# Fitting a helical minibinder to a HigA family antidote protein

The site on this bacterial addiction module antidote protein, a member of the HigA family, posed a problem of mixed chemistry. Aromatic and aliphatic side chains lay among glutamates and polar loop groups, so a binder had to cover greasy surface without stranding groups that needed water or a hydrogen-bond partner.

Target sequence: MRDRMPPVHPGEILKEEFLKPLGISQTRLSLDTGMPQSRIQEIIAGKRGISADTAVRLATYFGNSAEFWLNCQTTHELEMMDFSGKRSAIITRVLPHALPTVSA

Starting 83-residue minibinder: MDLREVIFEATGGDKPLYGIVLNFLEDPELRRAFMRAVREGSEELAERAVELFRRKQAGRVTERKVEAFRRALRLAVERYRRQ

A model of the two together, with the target as the first chain:
């Protein structure tokens, strides 16, 4: 088993690097972004991913980009596949498409 | 050099901080600035990369994030020099 960097859920990033350092409660985030408290709670607990809607709201509120939040989600998904070995299994089974041959 | 390992070490194994630096380096502009500073070993280019990192956070910068990015850059320079 290969030693891998631990997967990082975007909710953990939100909690530890945005909410805690800025002193922002989940309730305040809900009020200020218009997201239901349950959505925020599930994201922070690692039970819900970052949708485009959520990414835009967080980016607007914190002054960063929606792409940052979507990258966090995408990176986490790929890291989870690497961690479980699923990515390697898919690569072994899917045959690359053959390149077209020109008039030969 | 495994950049993920460099970043994880530079953050002292702090997962959320590692995630910040890792995911900001998916920005192509920042990645190019970071890697150029690493290849050339230039202090001037390193500070320009740090300033770019600050701007990408749009004014909600904490010094701990900036310091983590700077440590990752310093460690990457050192690892690259040894290759």
């Amino acid at each position: 088993m290969r030693d891998r960097m631990p997967p990082v859920h975007p909710g953990e990033i939100l909690k530890e690097e945005f909410l805690k350092p800025l002193g922002i409660s989940q309730t305040r985030l809900s009020l200020d972004t218009g997201m239901p408290q349950s959505r925020i709670q599930e994201i922070i607990a690692g039970k819900r991913g970052i949708s485009a809607d959520t990414a835009v709201r967080l980016a607007t509120y914190f002054g960063n980009s929606a792409e940052f939040w979507l990258n966090c989600q995408t990176t986490h998904e790929l890291e989870m596949m690497d961690f479980s070995g699923k990515r390697s299994a898919i690569i072994t089974r899917v045959l690359p498409h053959a390149l077209p041959t020109v008039s030969a | 050099m495994d950049l993920r390992e460099v970043i994880f070490e530079a953050t002292g194994g702090d997962k959320p901080l590692y995630g910040i630096v890792l995911n900001f380096l998916e920005d192509p502009e920042l990645r190019r600035a970071f890697m150029r500073a690493v290849r050339e070993g230039s202090e001037e280019l390193a500070e320009r990369a740090v300033e770019l990192f600050r701007r990408k956070q749009a004014g909600r910068v904490t010094e701990r994030k900036v310091e983590a990015f700077r440590r990752a850059l310093r460690l990457a320079v050192e690892r690259y020099r040894r290759q």

All structures and outcomes here were computed, and none was confirmed by experiment. Each design was built from, and compared with, the best so far, called the working design.

## 1. R60P and T62S

The binder's loop residues Arg60 and Thr62 had no assignable partners, because the starting design could not be placed reliably on the target. Together, R60P and T62S pushed predicted binding essentially nowhere. Placement remained uncertain, and neither edit was kept.

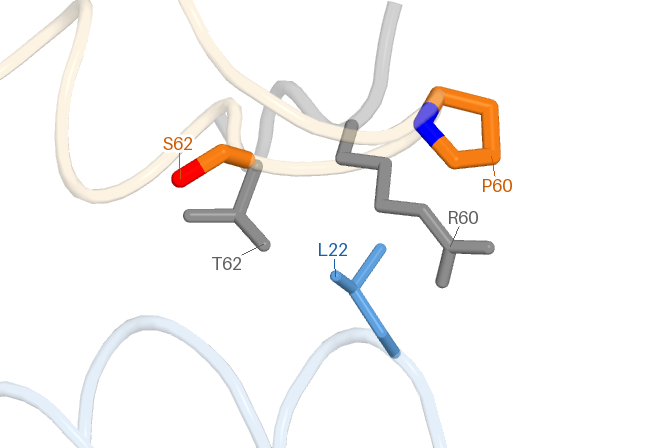
R60P and T62S near target Leu22, with the old binder laid onto the new pose, old side chains in gray, new ones in orange and target residues in blue. The close-ups each come from a single predicted structure, whose polar contacts are dashed; the discussion ignores those that don't recur across predictions.

## 2. Y18R

Binder Tyr18, in helix 2, likewise had no established contacts. Once Y18R was introduced, the design became a weaker predicted binder. With neither version reliably docked, the cost of trading a ring for a charge went unexplained, and tyrosine stayed.

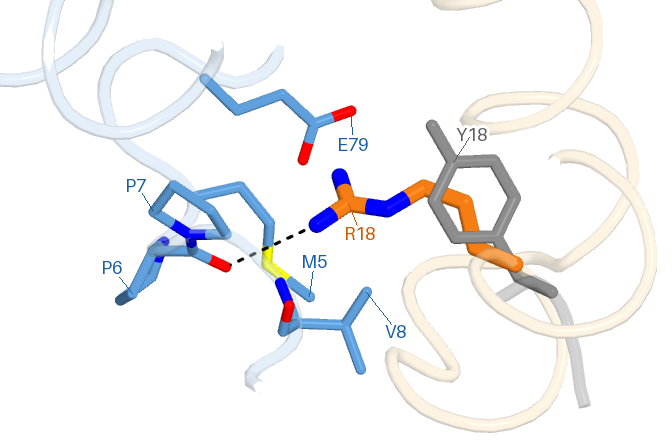
Y18R with target Met5, Pro6, Pro7, Val8 and Glu79.

## 3. K65Q

K65Q replaced the still unplaced Lys65 of binder helix 5 with a neutral amide. The modelled interaction gained greatly in strength, and this became the working design. The binder now had a defined position, with Gln65 hydrogen-bonded to the backbone and side chain of target Glu17. These bonds plausibly helped anchor it.

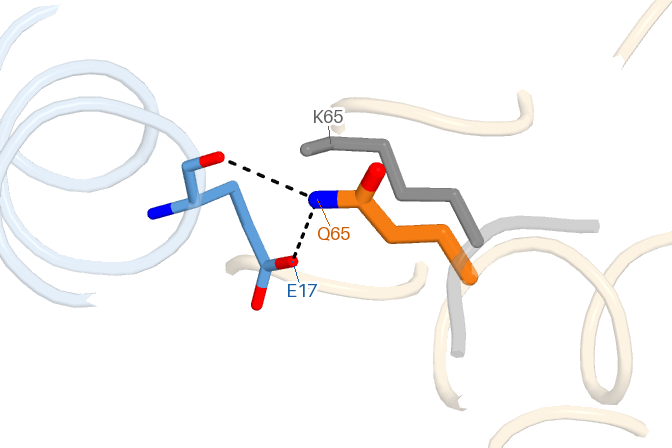
K65Q beside target Glu17.

## 4. R4Y

Arg4, in binder helix 1, grazed target Asp3, Met5 and Asp82. According to the structural model, R4Y sharply decreased binding. The complex lost its defined arrangement, perhaps because attraction to the aspartates mattered even without close packing. Arginine was retained.

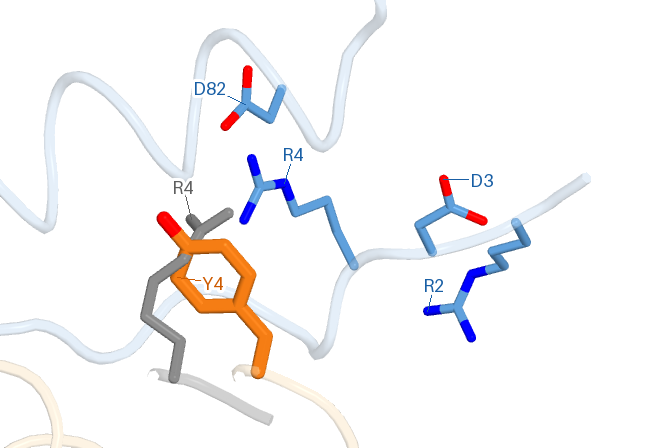
R4Y with target Arg2, Asp3, Arg4 and Asp82.

## 5. E5Q and Q57R

Binder Glu5, in helix 1, rested against target Arg2, while Gln57, in helix 4, lay against target Phe18. E5Q with Q57R pushed predicted binding downward, and both were dropped. Arg57 still met Phe18, but Gln5 only brushed target Met5. Losing an acid beside Arg2 may have contributed, though the two effects could not be separated.

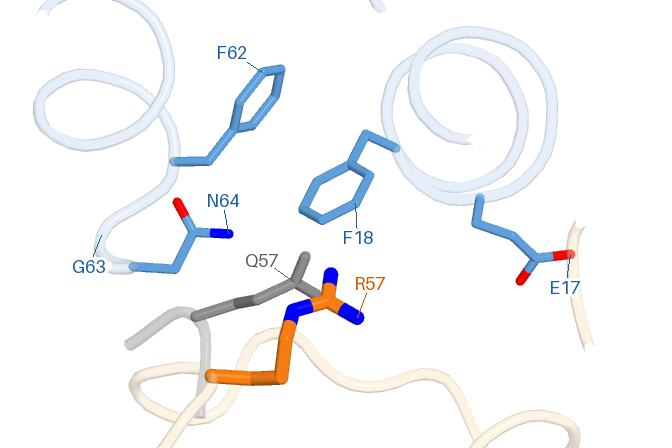
Q57R with target Glu17, Phe18, Phe62, Gly63 and Asn64.

## 6. E26D and Q57A

Glu26, in binder helix 2, touched target Asn71, and binder Gln57 touched target Phe18. Once E26D and Q57A shortened both side chains, the design became a much weaker predicted binder and was discarded. No dependable arrangement remained, possibly because one or both residues now fell short of their partners.

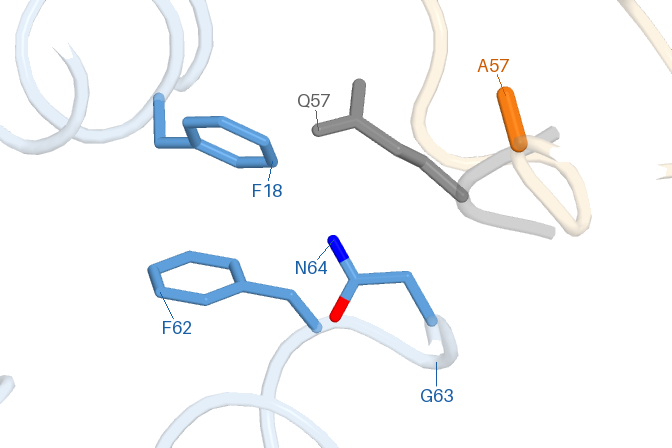
Q57A with target Phe18, Phe62, Gly63 and Asn64.

## 7. K15W and Q57K

Lys15, in binder helix 2, lay along target Pro6, Val8 and Glu12, forming a salt bridge with Glu12 and a hydrogen bond to the Pro7 backbone. Binder Gln57 adjoined target Phe18. With K15W and Q57K, the modelled interaction lost much of its strength against the working design. The binder could no longer be placed, and the pair was rejected. Tryptophan's inability to form the salt bridge was a likely factor, although Q57K may have shared the blame.

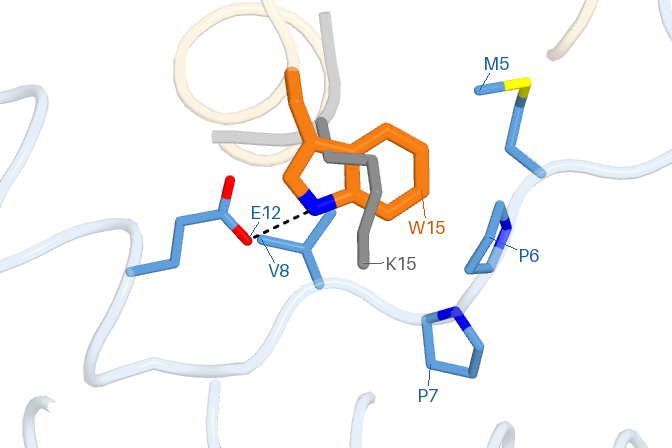
K15W with target Met5, Pro6, Pro7, Val8 and Glu12.

## 8. F8I and N23I

Phe8, in binder helix 1, covered target Met5 and Pro6. Asn23, in helix 2, sat against target Phe68 and Cys72 and hydrogen-bonded to Thr75 and the Cys72 backbone. In the model, F8I with N23I greatly decreased binding, so neither was kept. Docking became uncertain. Isoleucine offered neither a broad ring nor a hydrogen-bonding amide, and either loss could have been responsible.

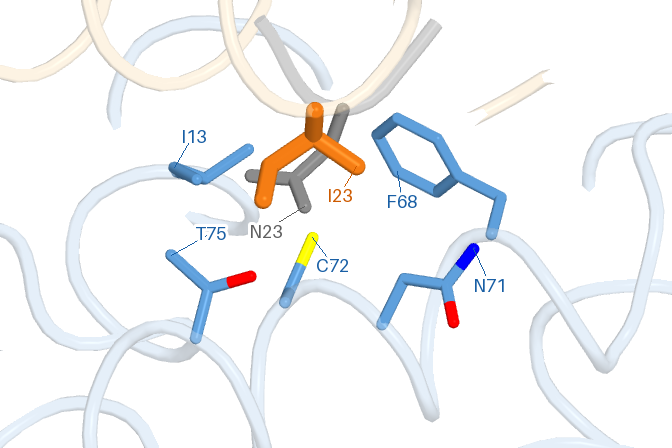
N23I with target Ile13, Phe68, Asn71, Cys72 and Thr75.

## 9. D2T and R4E

The binder's loop residue Asp2 skimmed target Arg2, while binder Arg4 lightly touched target Asp3, Met5 and Asp82. D2T and R4E drove predicted binding steeply downward and were set aside. The binder again had no settled position. As with R4Y, a positive charge near the aspartates had gone, and the incoming acid may have added repulsion.

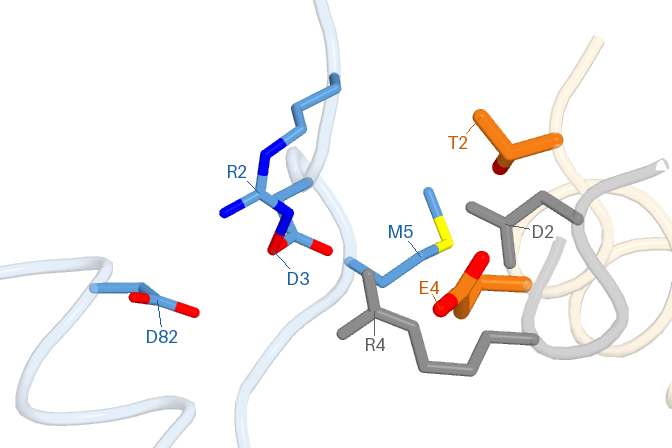
R4E and D2T with target Arg2, Asp3, Met5 and Asp82.

## 10. E5D

Binder Glu5 still leaned on target Arg2. Once E5D shortened it by a methylene group, the design became a weaker predicted binder. Asp5 lay against target Met5 instead, suggesting that reach mattered here as well as any charge. Glutamate stayed.

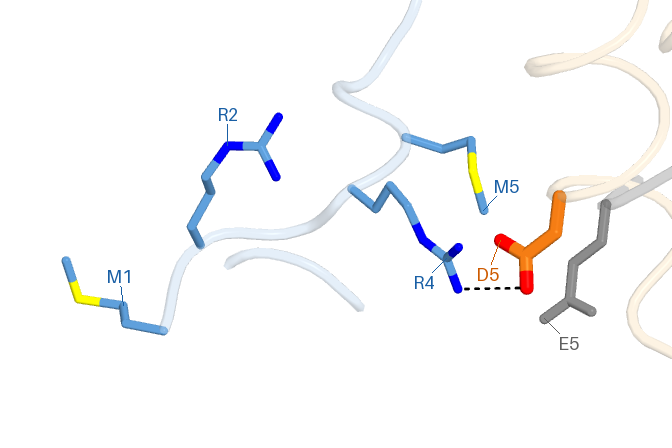
E5D with target Met1, Arg2, Arg4 and Met5.

## 11. I20Y and E26L

In binder helix 2, Ile20 contacted target Glu17, Phe18 and Phe68, and Glu26 contacted target Asn71. With I20Y and E26L, the computed interaction became far stronger, and both edits entered the working design.

Tyr20 lay against target Ile13, Glu17 and Phe18, while Leu26 kept the Asn71 contact. Elsewhere, binder Gln57 gained a hydrogen bond to the target's Phe62 backbone, and binder Ala58 met target Gly63. The ring may have filled this largely hydrophobic patch better, and shedding a charge may also have helped.

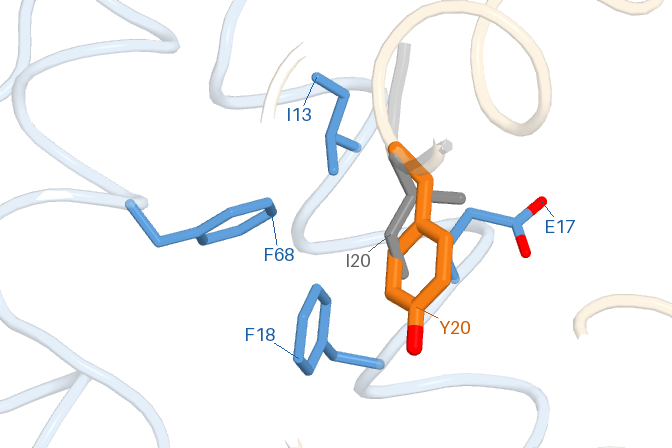
I20Y with target Ile13, Glu17, Phe18 and Phe68.

## 12. Q57M

Binder Gln57 now touched target Phe18 and Asn64, hydrogen-bonding to Asn64 and the Phe62 backbone. According to the model, Q57M left binding about the same, and it was not adopted. Met57 preserved the packing without those bonds, while binder Ala58 and Thr62 drew away from target Gly63 and Pro21. The amide's bonds apparently gave little net advantage over methionine's packing.

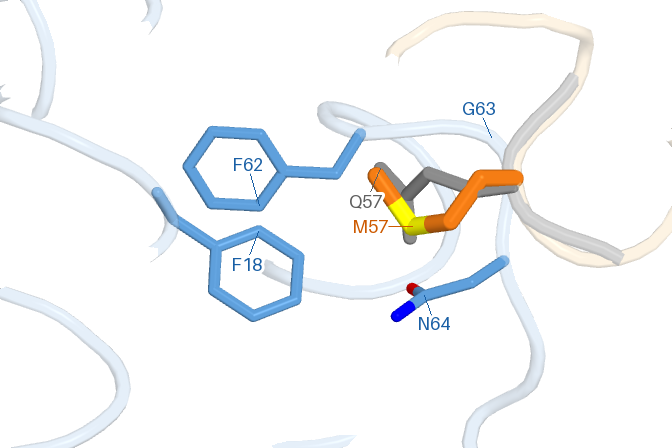
Q57M with target Phe18, Phe62, Gly63 and Asn64.

## 13. L26Q and Q57M

Binder Leu26 lay against target Asn71, and Gln57 had the partners just described. L26Q with Q57M moved predicted binding in neither direction, so the working design stood. Gln26 added a hydrogen bond to target Thr75, Met57 again packed without hydrogen bonds, and the binder's Ala58 contact lapsed. Both positions seemed tolerant of polar and nonpolar neutral residues.

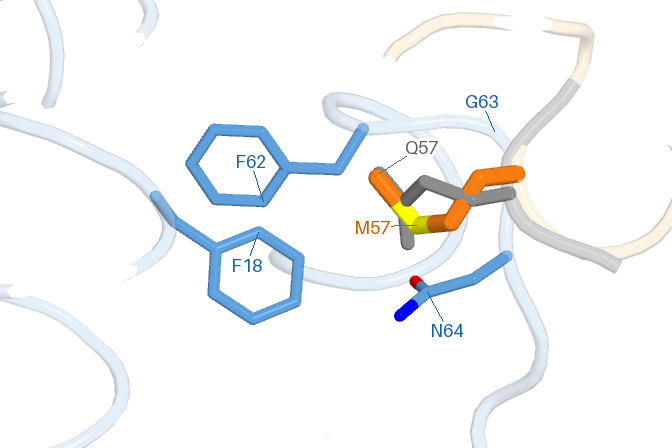
Q57M, made alongside L26Q, with target Phe18, Phe62, Gly63 and Asn64.

## 14. F8W and F24L

Binder Phe8 now contacted only target Met5, while Phe24, in helix 2, contacted target Asn64 and Phe68. Once F8W and F24L were introduced, the design became a tighter predicted binder, and both were carried forward.

Trp8 spanned target Met5 and Pro6, and Leu24 kept Phe68, which binder Tyr20 now also reached. Binder Gln57 lost its packing and its bond to the target's Phe62 backbone. The larger indole may have covered the loop better, or the smaller leucine may have let helix 2 settle.

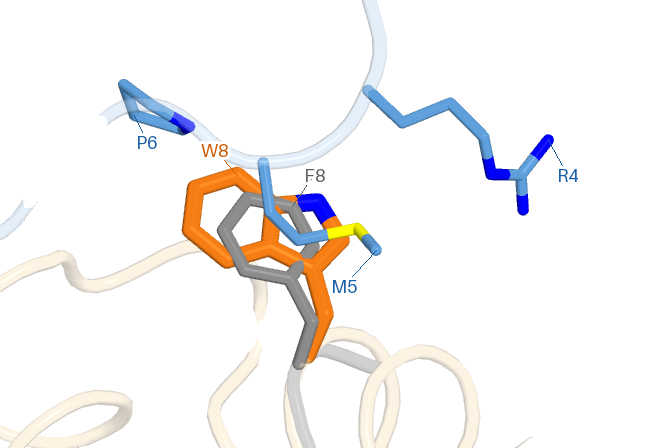
F8W with target Arg4, Met5 and Pro6.

## 15. E5Q

By this stage, binder Glu5 merely brushed target Met5. The E5Q variant kept roughly the predicted strength of the working design and was not retained. Gln5 made the same glancing contact. With the earlier contact to target Arg2 already gone, the acid probably had little to contribute.

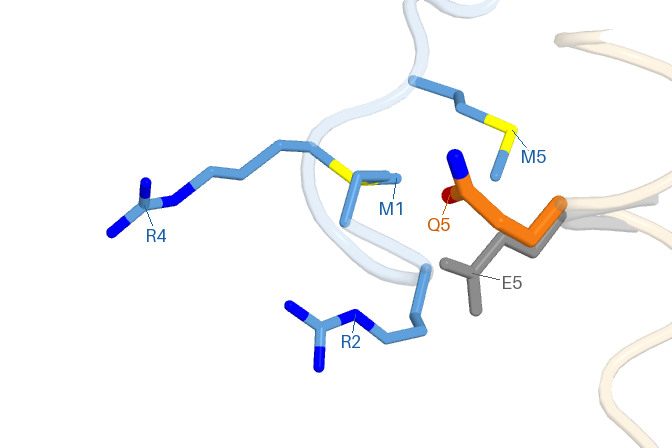
E5Q with target Met1, Arg2, Arg4 and Met5.

## 16. L26Q

Binder Leu26 still adjoined target Asn71. In the structural model, L26Q alone left binding essentially unaffected, and leucine stayed. Gln26 touched the same residue, suggesting that this contact did not require a hydrophobic side chain.

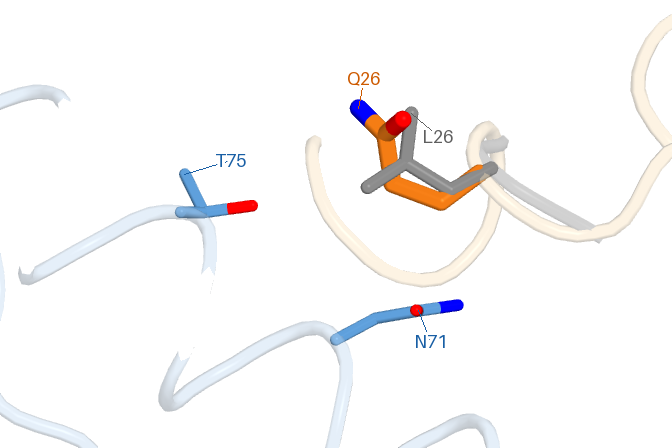
L26Q with target Asn71 and Thr75.

## 17. L24A and Q57I

Binder Leu24 pressed against target Phe68, while Gln57 only skirted target Phe18, Phe62, Gly63 and Asn64. L24A with Q57I pushed predicted binding downward, and both were dropped. Ile57 settled against Asn64, but Ala24 scarcely reached Phe68. Poorer coverage of that ring was a plausible cause, though neither edit was tested alone.

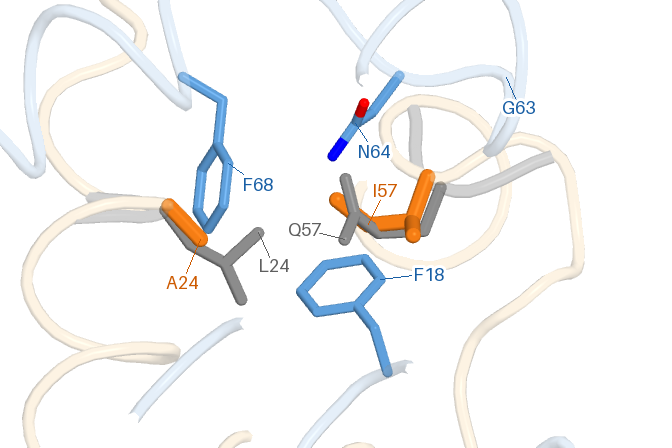
Q57I and L24A with target Phe18, Gly63, Asn64 and Phe68.

## 18. G19I

Gly19, in binder helix 2, made faint contact with target Val8 and Ile13. Once G19I was introduced, the design became a far weaker predicted binder. Ile19 packed against both residues, but binder Lys15 lost its bonds to target Pro7 and Glu12, and binder Tyr18 left Val8. The added bulk probably wedged these neighbours away from the target, so glycine remained.

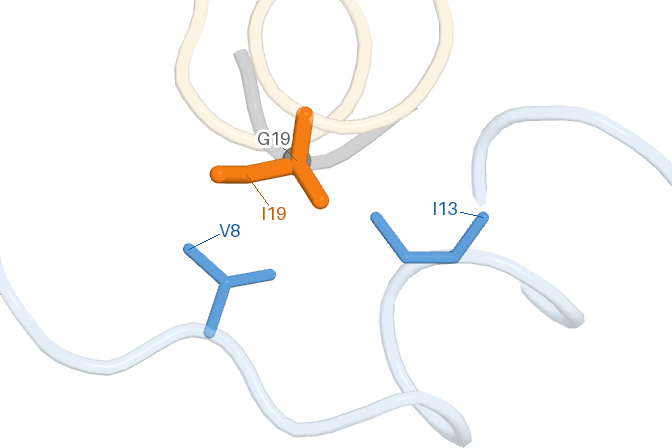
G19I with target Val8 and Ile13.

## 19. Y18F and Q65K

Binder Tyr18 covered target Met5 and Val8, and Gln65 hydrogen-bonded to target Glu17. With Y18F and Q65K, the modelled interaction lost a great deal of strength, and the pair was rejected. Phe18 kept both partners, and Lys65 bonded to the Glu17 backbone and formed a salt bridge with its side chain. Binder Thr62 lost target Pro21, while binder Glu5 and Trp8 gained packing against target Met5 and Arg4. These contacts did not explain so large a loss, although it agreed with the preference for glutamine in design 3.

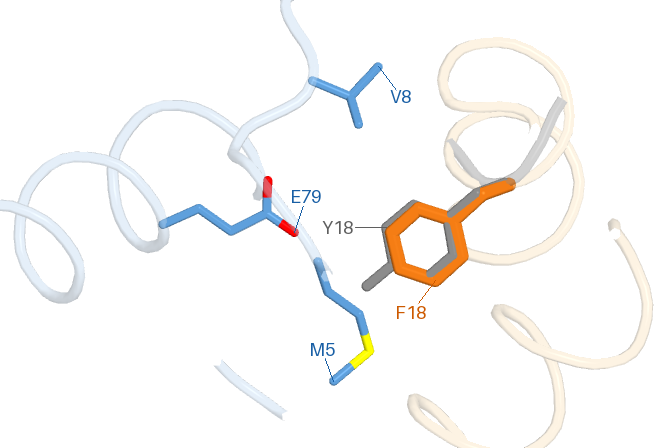
Y18F with target Met5, Val8 and Glu79.

## What the target wanted from a binder

Design 14 was the best overall. It carried F8W, I20Y, F24L, E26L and K65Q, had a confidently modelled interface, and was predicted to bind far better than the start.

Final sequence: MDLREVIWEATGGDKPLYGYVLNLLLDPELRRAFMRAVREGSEELAERAVELFRRKQAGRVTERQVEAFRRALRLAVERYRRQ

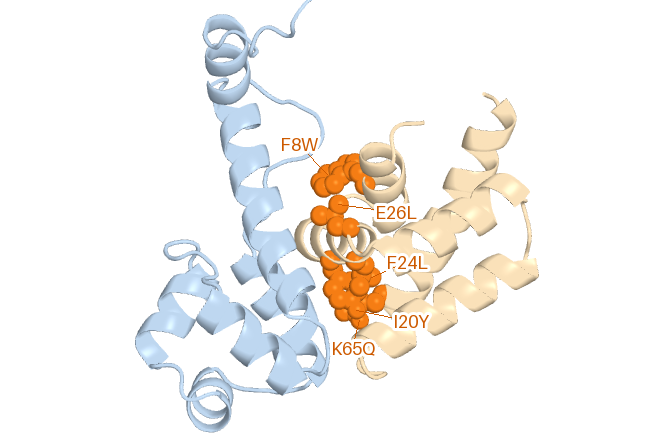
The final complex, with the target in pale blue, the binder in pale orange and side chains differing from the start as orange spheres.

The predictions favored an interface built around binder helix 2. Aromatic Tyr20 covered target Ile13, Phe18 and Phe68, with a medium-sized hydrophobic residue, Leu24, beside it. Tyr18 and, from helix 1, Trp8 laid broad rings over the target loop from Met5 to Val8, while position 19 did best as glycine.

The favored polar anchors paired binder Lys15 with target Glu12, Arg4 with Glu79, Asn23 with Thr75, and Gln65 with Glu17. Of these, single edits supported the arginine at position 4 and the neutral amide at 65. Binder positions 26 and 57 tolerated some neutral replacements of similar size, as did position 5 once it had left target Arg2.

The predictions disfavored removing the positive charge at binder position 4, placing arginine at 18, adding bulk at 19 and using lysine at 65. Paired edits also argued, less directly, against replacing Lys15 or Asn23 with hydrophobic residues or shrinking Leu24 to alanine.